A phenylalanine on one of the target's helices offered its aromatic ring at the edge of a site built from helices and short strands. The target was a MerR family transcriptional regulator from Cytophagales, and the binder was a helical miniprotein of 91 residues. All structures and binding changes described here were computed, not measured.

Target sequence: MMENSSLIAIDAFCSFHNVDISFVSSIQEQDLITIVFVEETGFIQEEKLPLLEKIVRLYKELEINPEGIGVVLHLLDRIDFLQKENQSLKRRLSRLESLEGNL

Starting binder: SANDVKAMGLVNGLRYFYRDDPEMMKYLDKTFDALKTFIELKEQGSIKAEIDLITALAELTIFIYENAEKYEKAINILKMLVDQVGKAIND

Predicted complex (target, then binder):
Amino acid sequence: MMENSSLIAIDAFCSFHNVDISFVSSIQEQDLITIVFVEETGFIQEEKLPLLEKIVRLYKELEINPEGIGVVLHLLDRIDFLQKENQSLKRRLSRLESLEGNL
Amino acid sequence: SANDVKAMGLVNGLRYFYRDDPEMMKYLDKTFDALKTFIELKEQGSIKAEIDLITALAELTIFIYENAEKYEKAINILKMLVDQVGKAIND
């Protein structure tokens, strides 16, 4: 059955962004994207395109190899987590200070 | 078939890349609808669906080449799509 609205051909992505298909293979080897195969043709889910486009920018603009891109993305995720924890702790502290402000 | 799925994947790519370009999307949506209908009616051998697909693809081709400087990145994808649609028709 056809899943046409959600799958984008890898060849179209590589042509549009002027990257070699071997680059997409390298990114897949780092577990950063999932390639969907129908027979021998590879596709990328549309929802994953923004991530893959970000990866292309890191590769081309910063000249970071696929292994390094994986590290960078992991560190950015860790920073995001810590920022959310900090925000949560600030809200909890603010609530406690409100309770103590009666003195 | 594989030819049908790849053709759709190429159209989906173009629709994603040009999603903020209403004039291009007019042609891409028509091509998408024609290709979808062709694939759905392929087992029935619908001549109308095939003609509609070829017509939509010709209109898209003319539009892209009339505006080739603006759509430079689409030209190679268009060539792949034309080739792939030709294969899909000959299935």

That ring, target Phe16, met Phe17 and Tyr18 from the binder's first helix and Lys73 and Ile77 from its fourth. The first helix also ran along the target strand from Leu7 to Ala9. Each step mutated the running best binder and was judged against it.

The first step, p.Glu50Lys+p.Glu72Ser, replaced glutamates in binder helices 3 and 4, neither in steady contact with the target. The pair was likely an improvement and became the running best. The new residues made no lasting contact either, so the interface did not explain the gain. A less negative binder may have suited this acidic target.

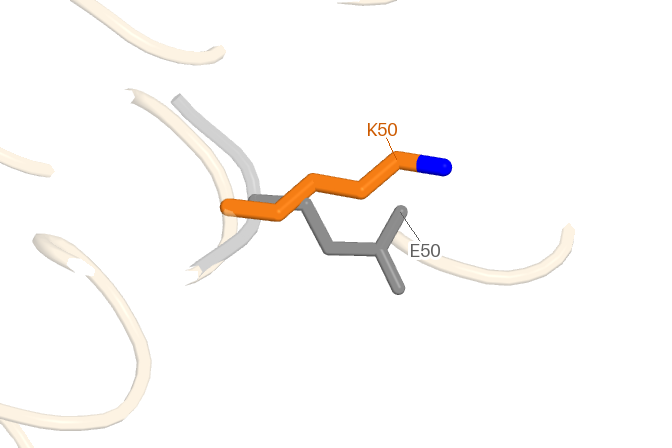
The site of p.Glu50Lys, with no target residue near enough to draw; close-ups show old side chains in gray, new ones in orange and target residues in blue. In every panel, a dashed line is a polar contact in that particular model; only those that persist from model to model count as bonds in the text.

Next came p.Lys6Ala+p.Gly13Ser in helix 1. Lys6 had formed a salt bridge with target Asp11 and rested against Thr41, while Gly13 had grazed target Ile8. These mutations were expected to lower affinity sharply and were dropped. The variant could not be placed reliably on the target. Losing the charge pair may have mattered, or serine may have crowded a gap left by glycine, which has no side chain.

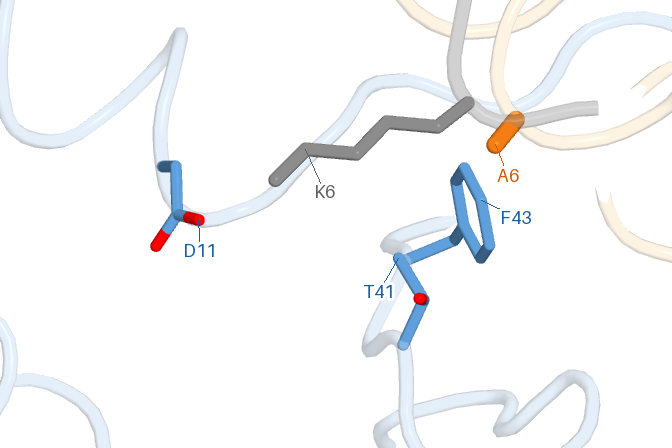
The mutation p.Lys6Ala, with target Asp11, Thr41 and Phe43.

In p.Tyr16Met+p.Phe17Tyr, neighbouring aromatics changed together. Binder Tyr16 had lain against target Ile8, Glu46, Leu49 and Glu53, hydrogen bonding to the last, and binder Phe17 against target Ala12, Phe13 and Phe16. The complex was predicted to form less readily, so the running best stood. The binder adopted a different pose, in which neither new residue held a steady contact. The original rings had probably helped set its orientation.

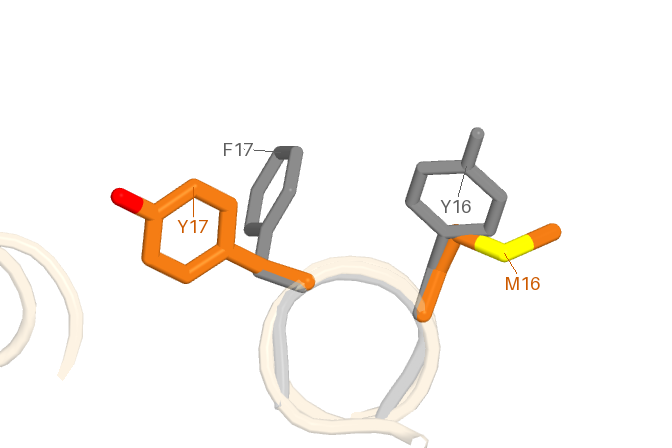
The mutations p.Tyr16Met+p.Phe17Tyr, with the old binder laid onto the new pose and no target residue near enough to draw.

The step p.Val5Phe+p.Phe17Arg altered a valine that sat on target Val38 and Phe43, along with the ring beside target Ala12, Phe13 and Phe16. It was likely a large setback and was discarded. No dependable pose emerged. Arginine would have brought a charge into a nonpolar patch, and phenylalanine may have been too bulky for the valine's place.

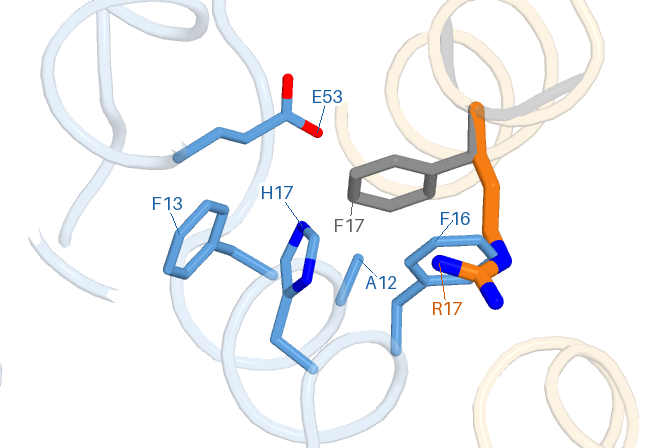
The mutation p.Phe17Arg, laid onto the earlier pose near target Ala12, Phe13, Phe16 and His17.

Then p.Leu10Phe+p.Asn12Val+p.Met80Gln was tried. Leu10 had touched target Ala9 and Ala12, Asn12 had hydrogen bonded to the backbone of target Leu7, and Met80 had leaned on target Asp11. The combination was expected to weaken binding greatly and was not kept. Its position on the target was uncertain. Valine's side chain cannot hydrogen bond, and a ring at position 10 might have pushed the chains apart, but the effects could not be separated.

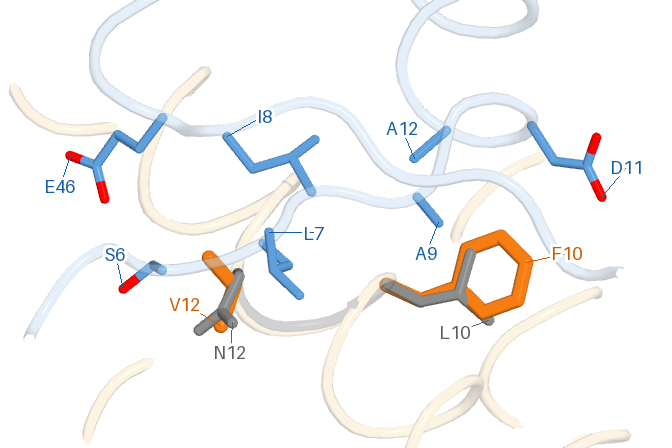
The mutations p.Leu10Phe+p.Asn12Val, laid onto the earlier pose near target Leu7, Ile8, Ala9 and Ala12.

The mutations p.Glu43Pro+p.Ala58Pro+p.Gln84Ala fell in binder helices 2, 3 and 4, at positions with no stable hold on the target. The modelled complex formed far more readily, and all three were carried forward. The new residues also stayed off the interface, and the salt bridge from binder Lys6 to target Asp11 disappeared, so contacts did not account for the result. Prolines bend or end helices, and a shift in the binder's shape was one possibility.

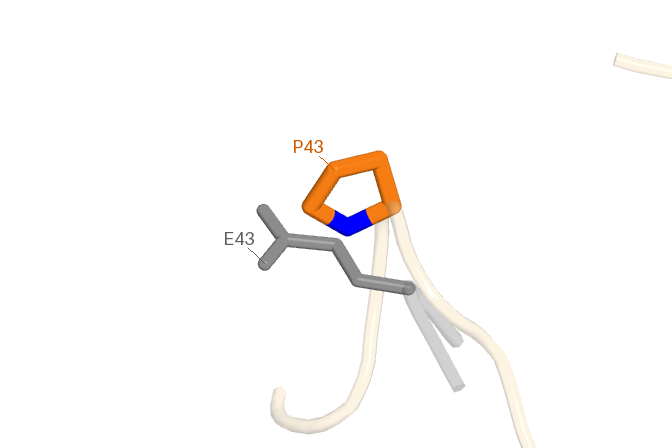
The site of p.Glu43Pro, with no target residue within drawing range.

In p.Lys6Arg+p.Ile39Asn, the lysine by now only brushed target Asp11, Thr41 and Phe43, and the isoleucine in helix 2 had no regular target partner. The step was likely a wash, leaving the running best unchanged. Arg6 restored the salt bridge to target Asp11, while Asn39 stayed uninvolved. The bridge seemed to be worth little, as is common where water competes for both charges.

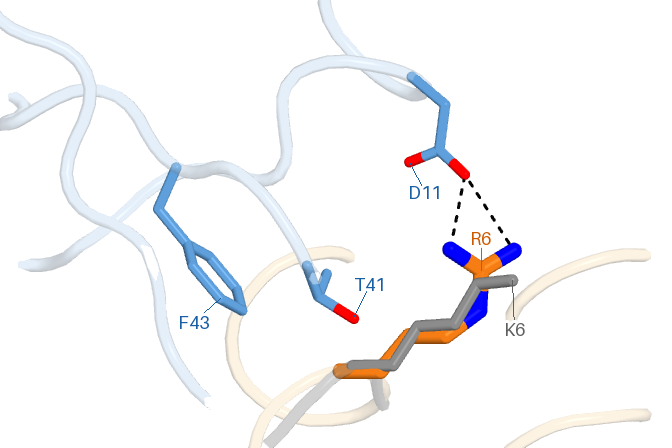
The mutation p.Lys6Arg, with target Asp11, Thr41 and Phe43.

The next step was p.Ser1Glu+p.Gly9Asn+p.Tyr16Leu. Ser1 had skimmed target Glu39, Gly9 had shared a backbone-to-backbone hydrogen bond with target Ala9, and Tyr16 had spanned target Ile8, Glu46, Leu49 and Glu53. Affinity was expected to fall steeply, and the variant was set aside. No trustworthy arrangement was found. Asparagine may have obstructed the close backbone approach, leucine lacked tyrosine's hydroxyl, and Glu1 could have repelled target Glu39.

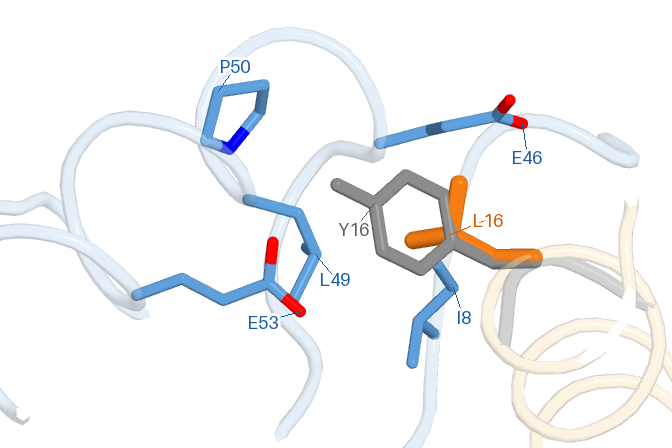
The mutation p.Tyr16Leu, laid onto the earlier pose near target Ile8, Glu46, Leu49 and Glu53.

With p.Leu10Pro+p.Phe32Met, the leucine covering target Ala9 and Ala12 changed alongside a helix 2 residue outside the interface. The complex was predicted to form much less readily, and neither mutation was retained. Pro10 only just reached target Ala9, and Met32 made no steady contact. Binder Lys6 gained a salt bridge to target Glu39 and binder Met80 reached target Ala12, apparently without compensating. Proline probably cost nonpolar contact and distorted helix 1.

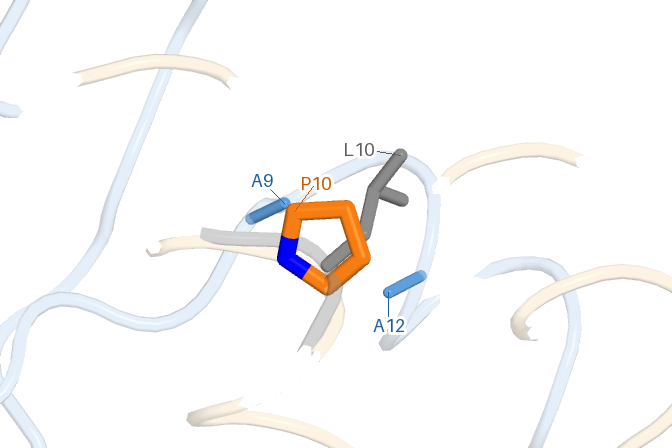
The mutation p.Leu10Pro, with target Ala9 and Ala12.

The pair p.Thr61Lys+p.Ile62Thr changed adjacent helix 3 residues, neither of which engaged the target consistently. It was likely an improvement and joined the running best. Lys61 and Thr62 found no target partners, leaving the cause unclear. Added positive charge or altered packing within the binder might have contributed.

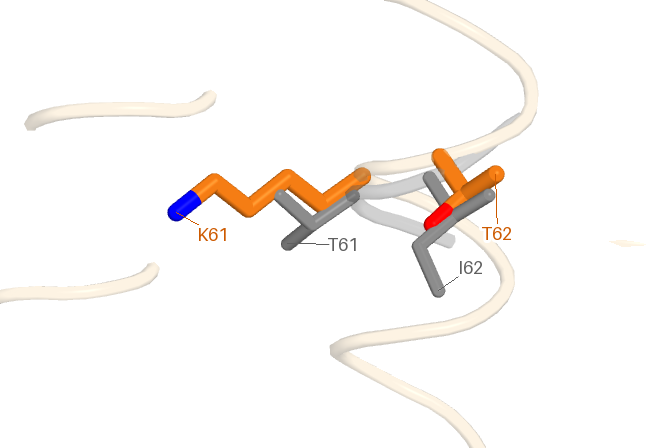
The sites of p.Thr61Lys+p.Ile62Thr, with no target residue close enough to show.

Then p.Asp52Glu+p.Lys61Thr+p.Ala88Val returned position 61 to threonine and changed two other residues off the interface, in helices 3 and 4. This was expected to lower affinity, so Lys61 and the others stayed as they were. None of the replacements touched the target steadily. The result fitted a useful role for the lysine, although the accompanying mutations prevented a firm assignment.

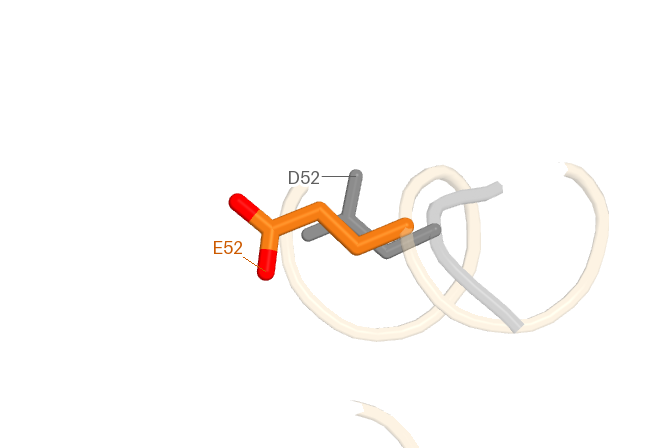
The site of p.Asp52Glu, with no target residue near enough to appear.

In helix 4, p.Lys73Ile+p.Ile77Tyr replaced a lysine lying against target Phe16 and an isoleucine nestled among target Ala12, Ser15 and Phe16. The computed complex formed far less readily, and the running best held. With no reliable pose, new contacts could not be read. Tyrosine may have been too large for the isoleucine's space, or branched Ile73 may have fitted less well than flexible lysine.

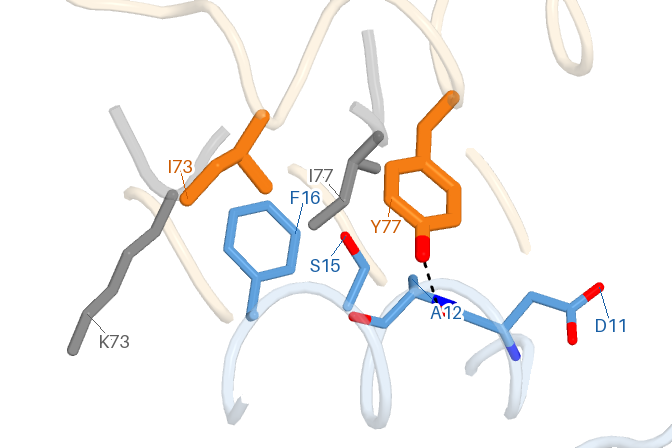
The mutations p.Lys73Ile+p.Ile77Tyr, with target Asp11, Ala12, Ser15 and Phe16.

The step p.Gly9Ser+p.Phe17Tyr involved the glycine bonded to the backbone of target Ala9 and the ring seated on target Ala12, Phe13 and Phe16. It was likely a major setback and was rejected. Ser9 pressed against target Leu7, Ile8, Ala9 and Phe43 without the backbone bond, while Tyr17 lay on target Phe16 and His17 and hydrogen bonded to the histidine. Binder Leu10, Asn12 and Tyr16 lost their respective links to target Ala12, Leu7 and Ile8. Even a small side chain at position 9 may have levered the helix off the strand.

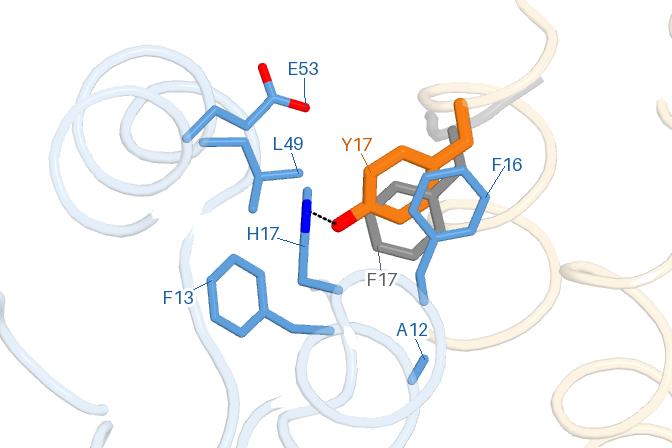
The mutation p.Phe17Tyr, with target Ala12, Phe13, Phe16 and His17.

In p.Val5Ile+p.Phe17Tyr, the same ring mutation accompanied a change to the valine on target Val38 and Phe43. The pair was expected to reduce affinity and was not adopted. Ile5 kept the valine's partners, whereas Tyr17 again traded target Ala12 and Phe13 for His17. Tyrosine was therefore the likelier cause, its new hydrogen bond seemingly a poor exchange for nonpolar packing. The milder loss here also suggested that Ser9 had done harm of its own.

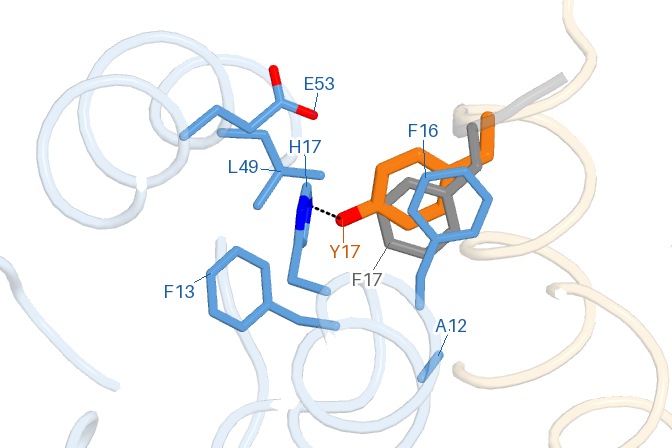
The mutation p.Phe17Tyr in this variant, near target Ala12, Phe13, Phe16 and His17.

Next, p.Ala2Tyr+p.Phe17Gln changed an alanine touching target Glu39 and that same phenylalanine on the nonpolar patch. The complex was predicted to form much less readily, and the variant was dropped. Tyr2 still touched target Glu39. Gln17 kept target Phe16 and hydrogen bonded to His17, but left Ala12 and Phe13. Once more, a polar group seemed to have drawn position 17 away from its seat.

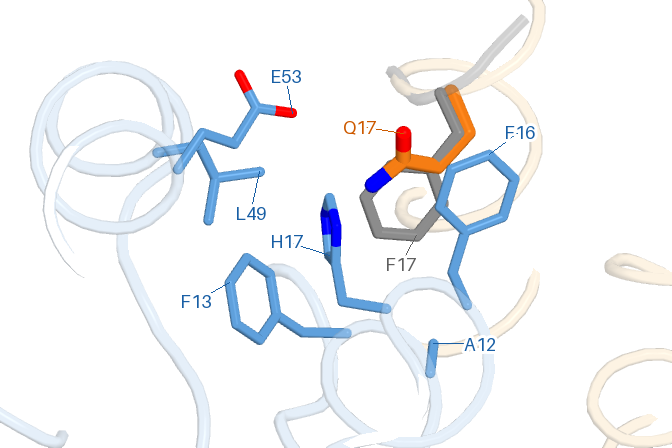
The mutation p.Phe17Gln, with target Ala12, Phe13, Phe16 and His17.

The mutations p.Gly13Asp+p.Tyr16Trp enlarged a glycine that lightly met target Ile8 and Ala12, and the tyrosine among target Ile8, Glu46, Leu49 and Glu53. They were likely a severe setback and were discarded. Asp13 contacted target Ile8, Ala9 and Ala12 and bonded to the Ala9 backbone, which binder Gly9 no longer did. Trp16 kept target Leu49 and the Glu53 hydrogen bond but exchanged Ile8 and Glu46 for Pro50. Binder Leu10 and Phe17 both lost target Ala12, suggesting that the added bulk had displaced the helix.

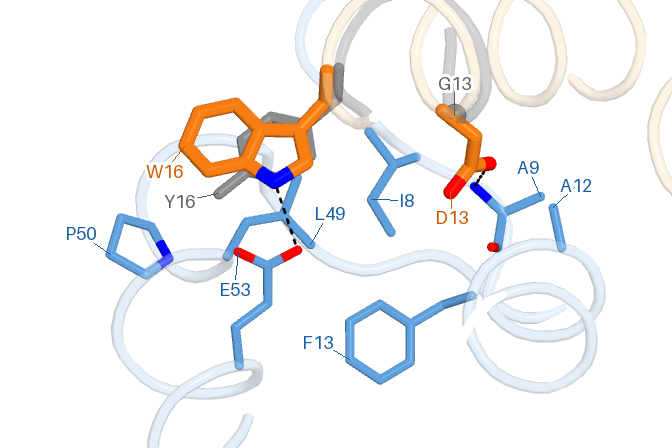
The mutations p.Gly13Asp+p.Tyr16Trp, with target Ile8, Ala9, Ala12, Leu49, Pro50 and Glu53.

With p.Val5Leu+p.Thr62Lys, the valine on target Val38 and Phe43 changed together with a threonine outside the interface. Affinity was expected to remain about intact, and the running best was kept. Leu5 held target Val38 but not Phe43, and Lys62 made no lasting contact. Position 5 appeared to tolerate another aliphatic side chain, and extra positive charge did not seem to guarantee a gain.

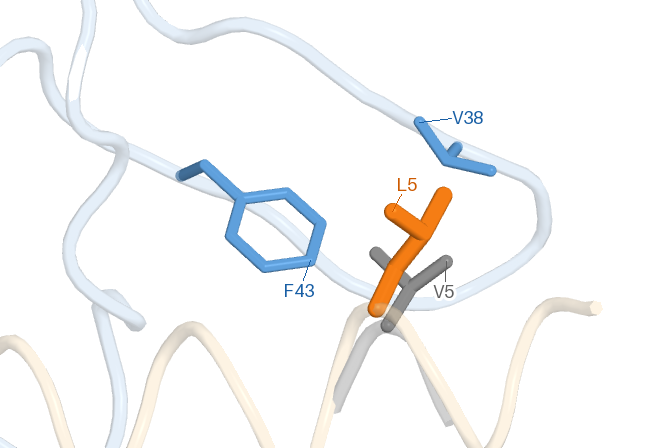
The mutation p.Val5Leu, with target Val38 and Phe43.

In p.Met8Glu+p.Lys73Gln, the methionine had grazed target Leu7 and the lysine had rested on target Phe16. The modelled complex formed about as readily, so the running best stood. Glu8 had no steady partner, while Gln73 still lay on target Phe16 and added a hydrogen bond to its backbone. A long, flexible side chain seemed sufficient at position 73, even without a charge.

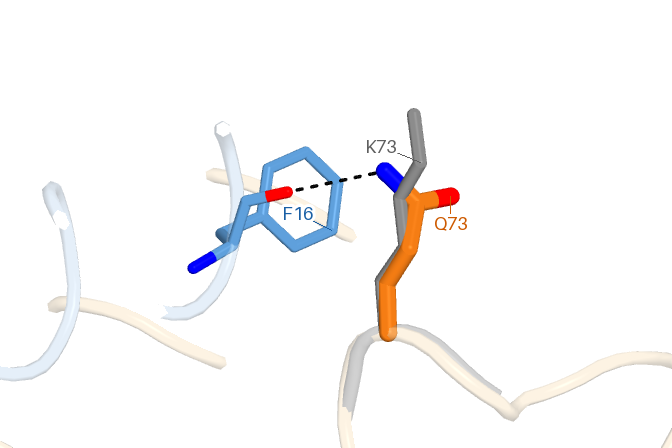
The mutation p.Lys73Gln, with target Phe16.

The best design overall carried p.Glu43Pro+p.Glu50Lys+p.Ala58Pro+p.Thr61Lys+p.Ile62Thr+p.Glu72Ser+p.Gln84Ala. It was predicted to bind far better than the starting design, through a confidently modelled interface.

Final binder: SANDVKAMGLVNGLRYFYRDDPEMMKYLDKTFDALKTFIELKPQGSIKAKIDLITALPELKTFIYENAEKYSKAINILKMLVDAVGKAIND

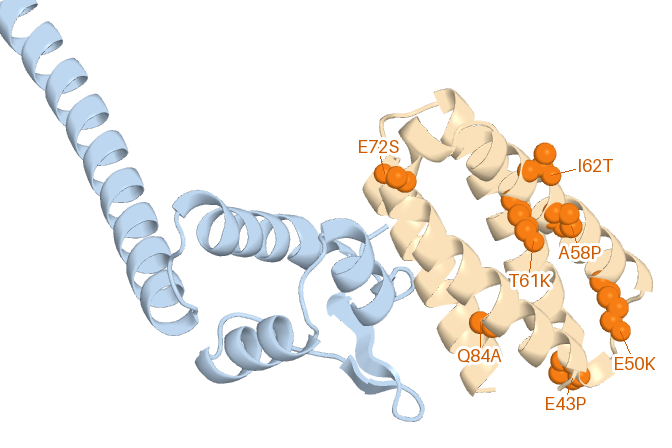
The whole final complex, with the target in pale blue, the binder in pale orange and side chains that differ from the start as orange spheres.

The predictions favored a binder whose first helix lay close against the target's Leu7 to Ala9 strand. That meant glycines at binder positions 9 and 13, Asn12 bonded to the target backbone, and Leu10 over target Ala9 and Ala12. They also favored two distinct aromatics: Tyr16, whose ring met target Ile8 and Leu49 while it hydrogen bonded to Glu53, and a wholly nonpolar Phe17 against target Ala12, Phe13 and Phe16. Binder Tyr18, Ile77 and a flexible lysine or glutamine at 73 completed the surround of target Phe16, while valine or leucine at binder position 5 covered target Val38. Because mutations always came in groups, these individual preferences remained inferences.

The predictions disfavored variants with side chains at binder positions 9 or 13, proline at 10, replacements for Tyr16, polar groups at 17 or a large ring at 77. New hydrogen bonds and salt bridges did not appear to repay lost packing. Every predicted gain came from leaving the interface residues alone and changing the supporting helices, for reasons the contacts did not reveal.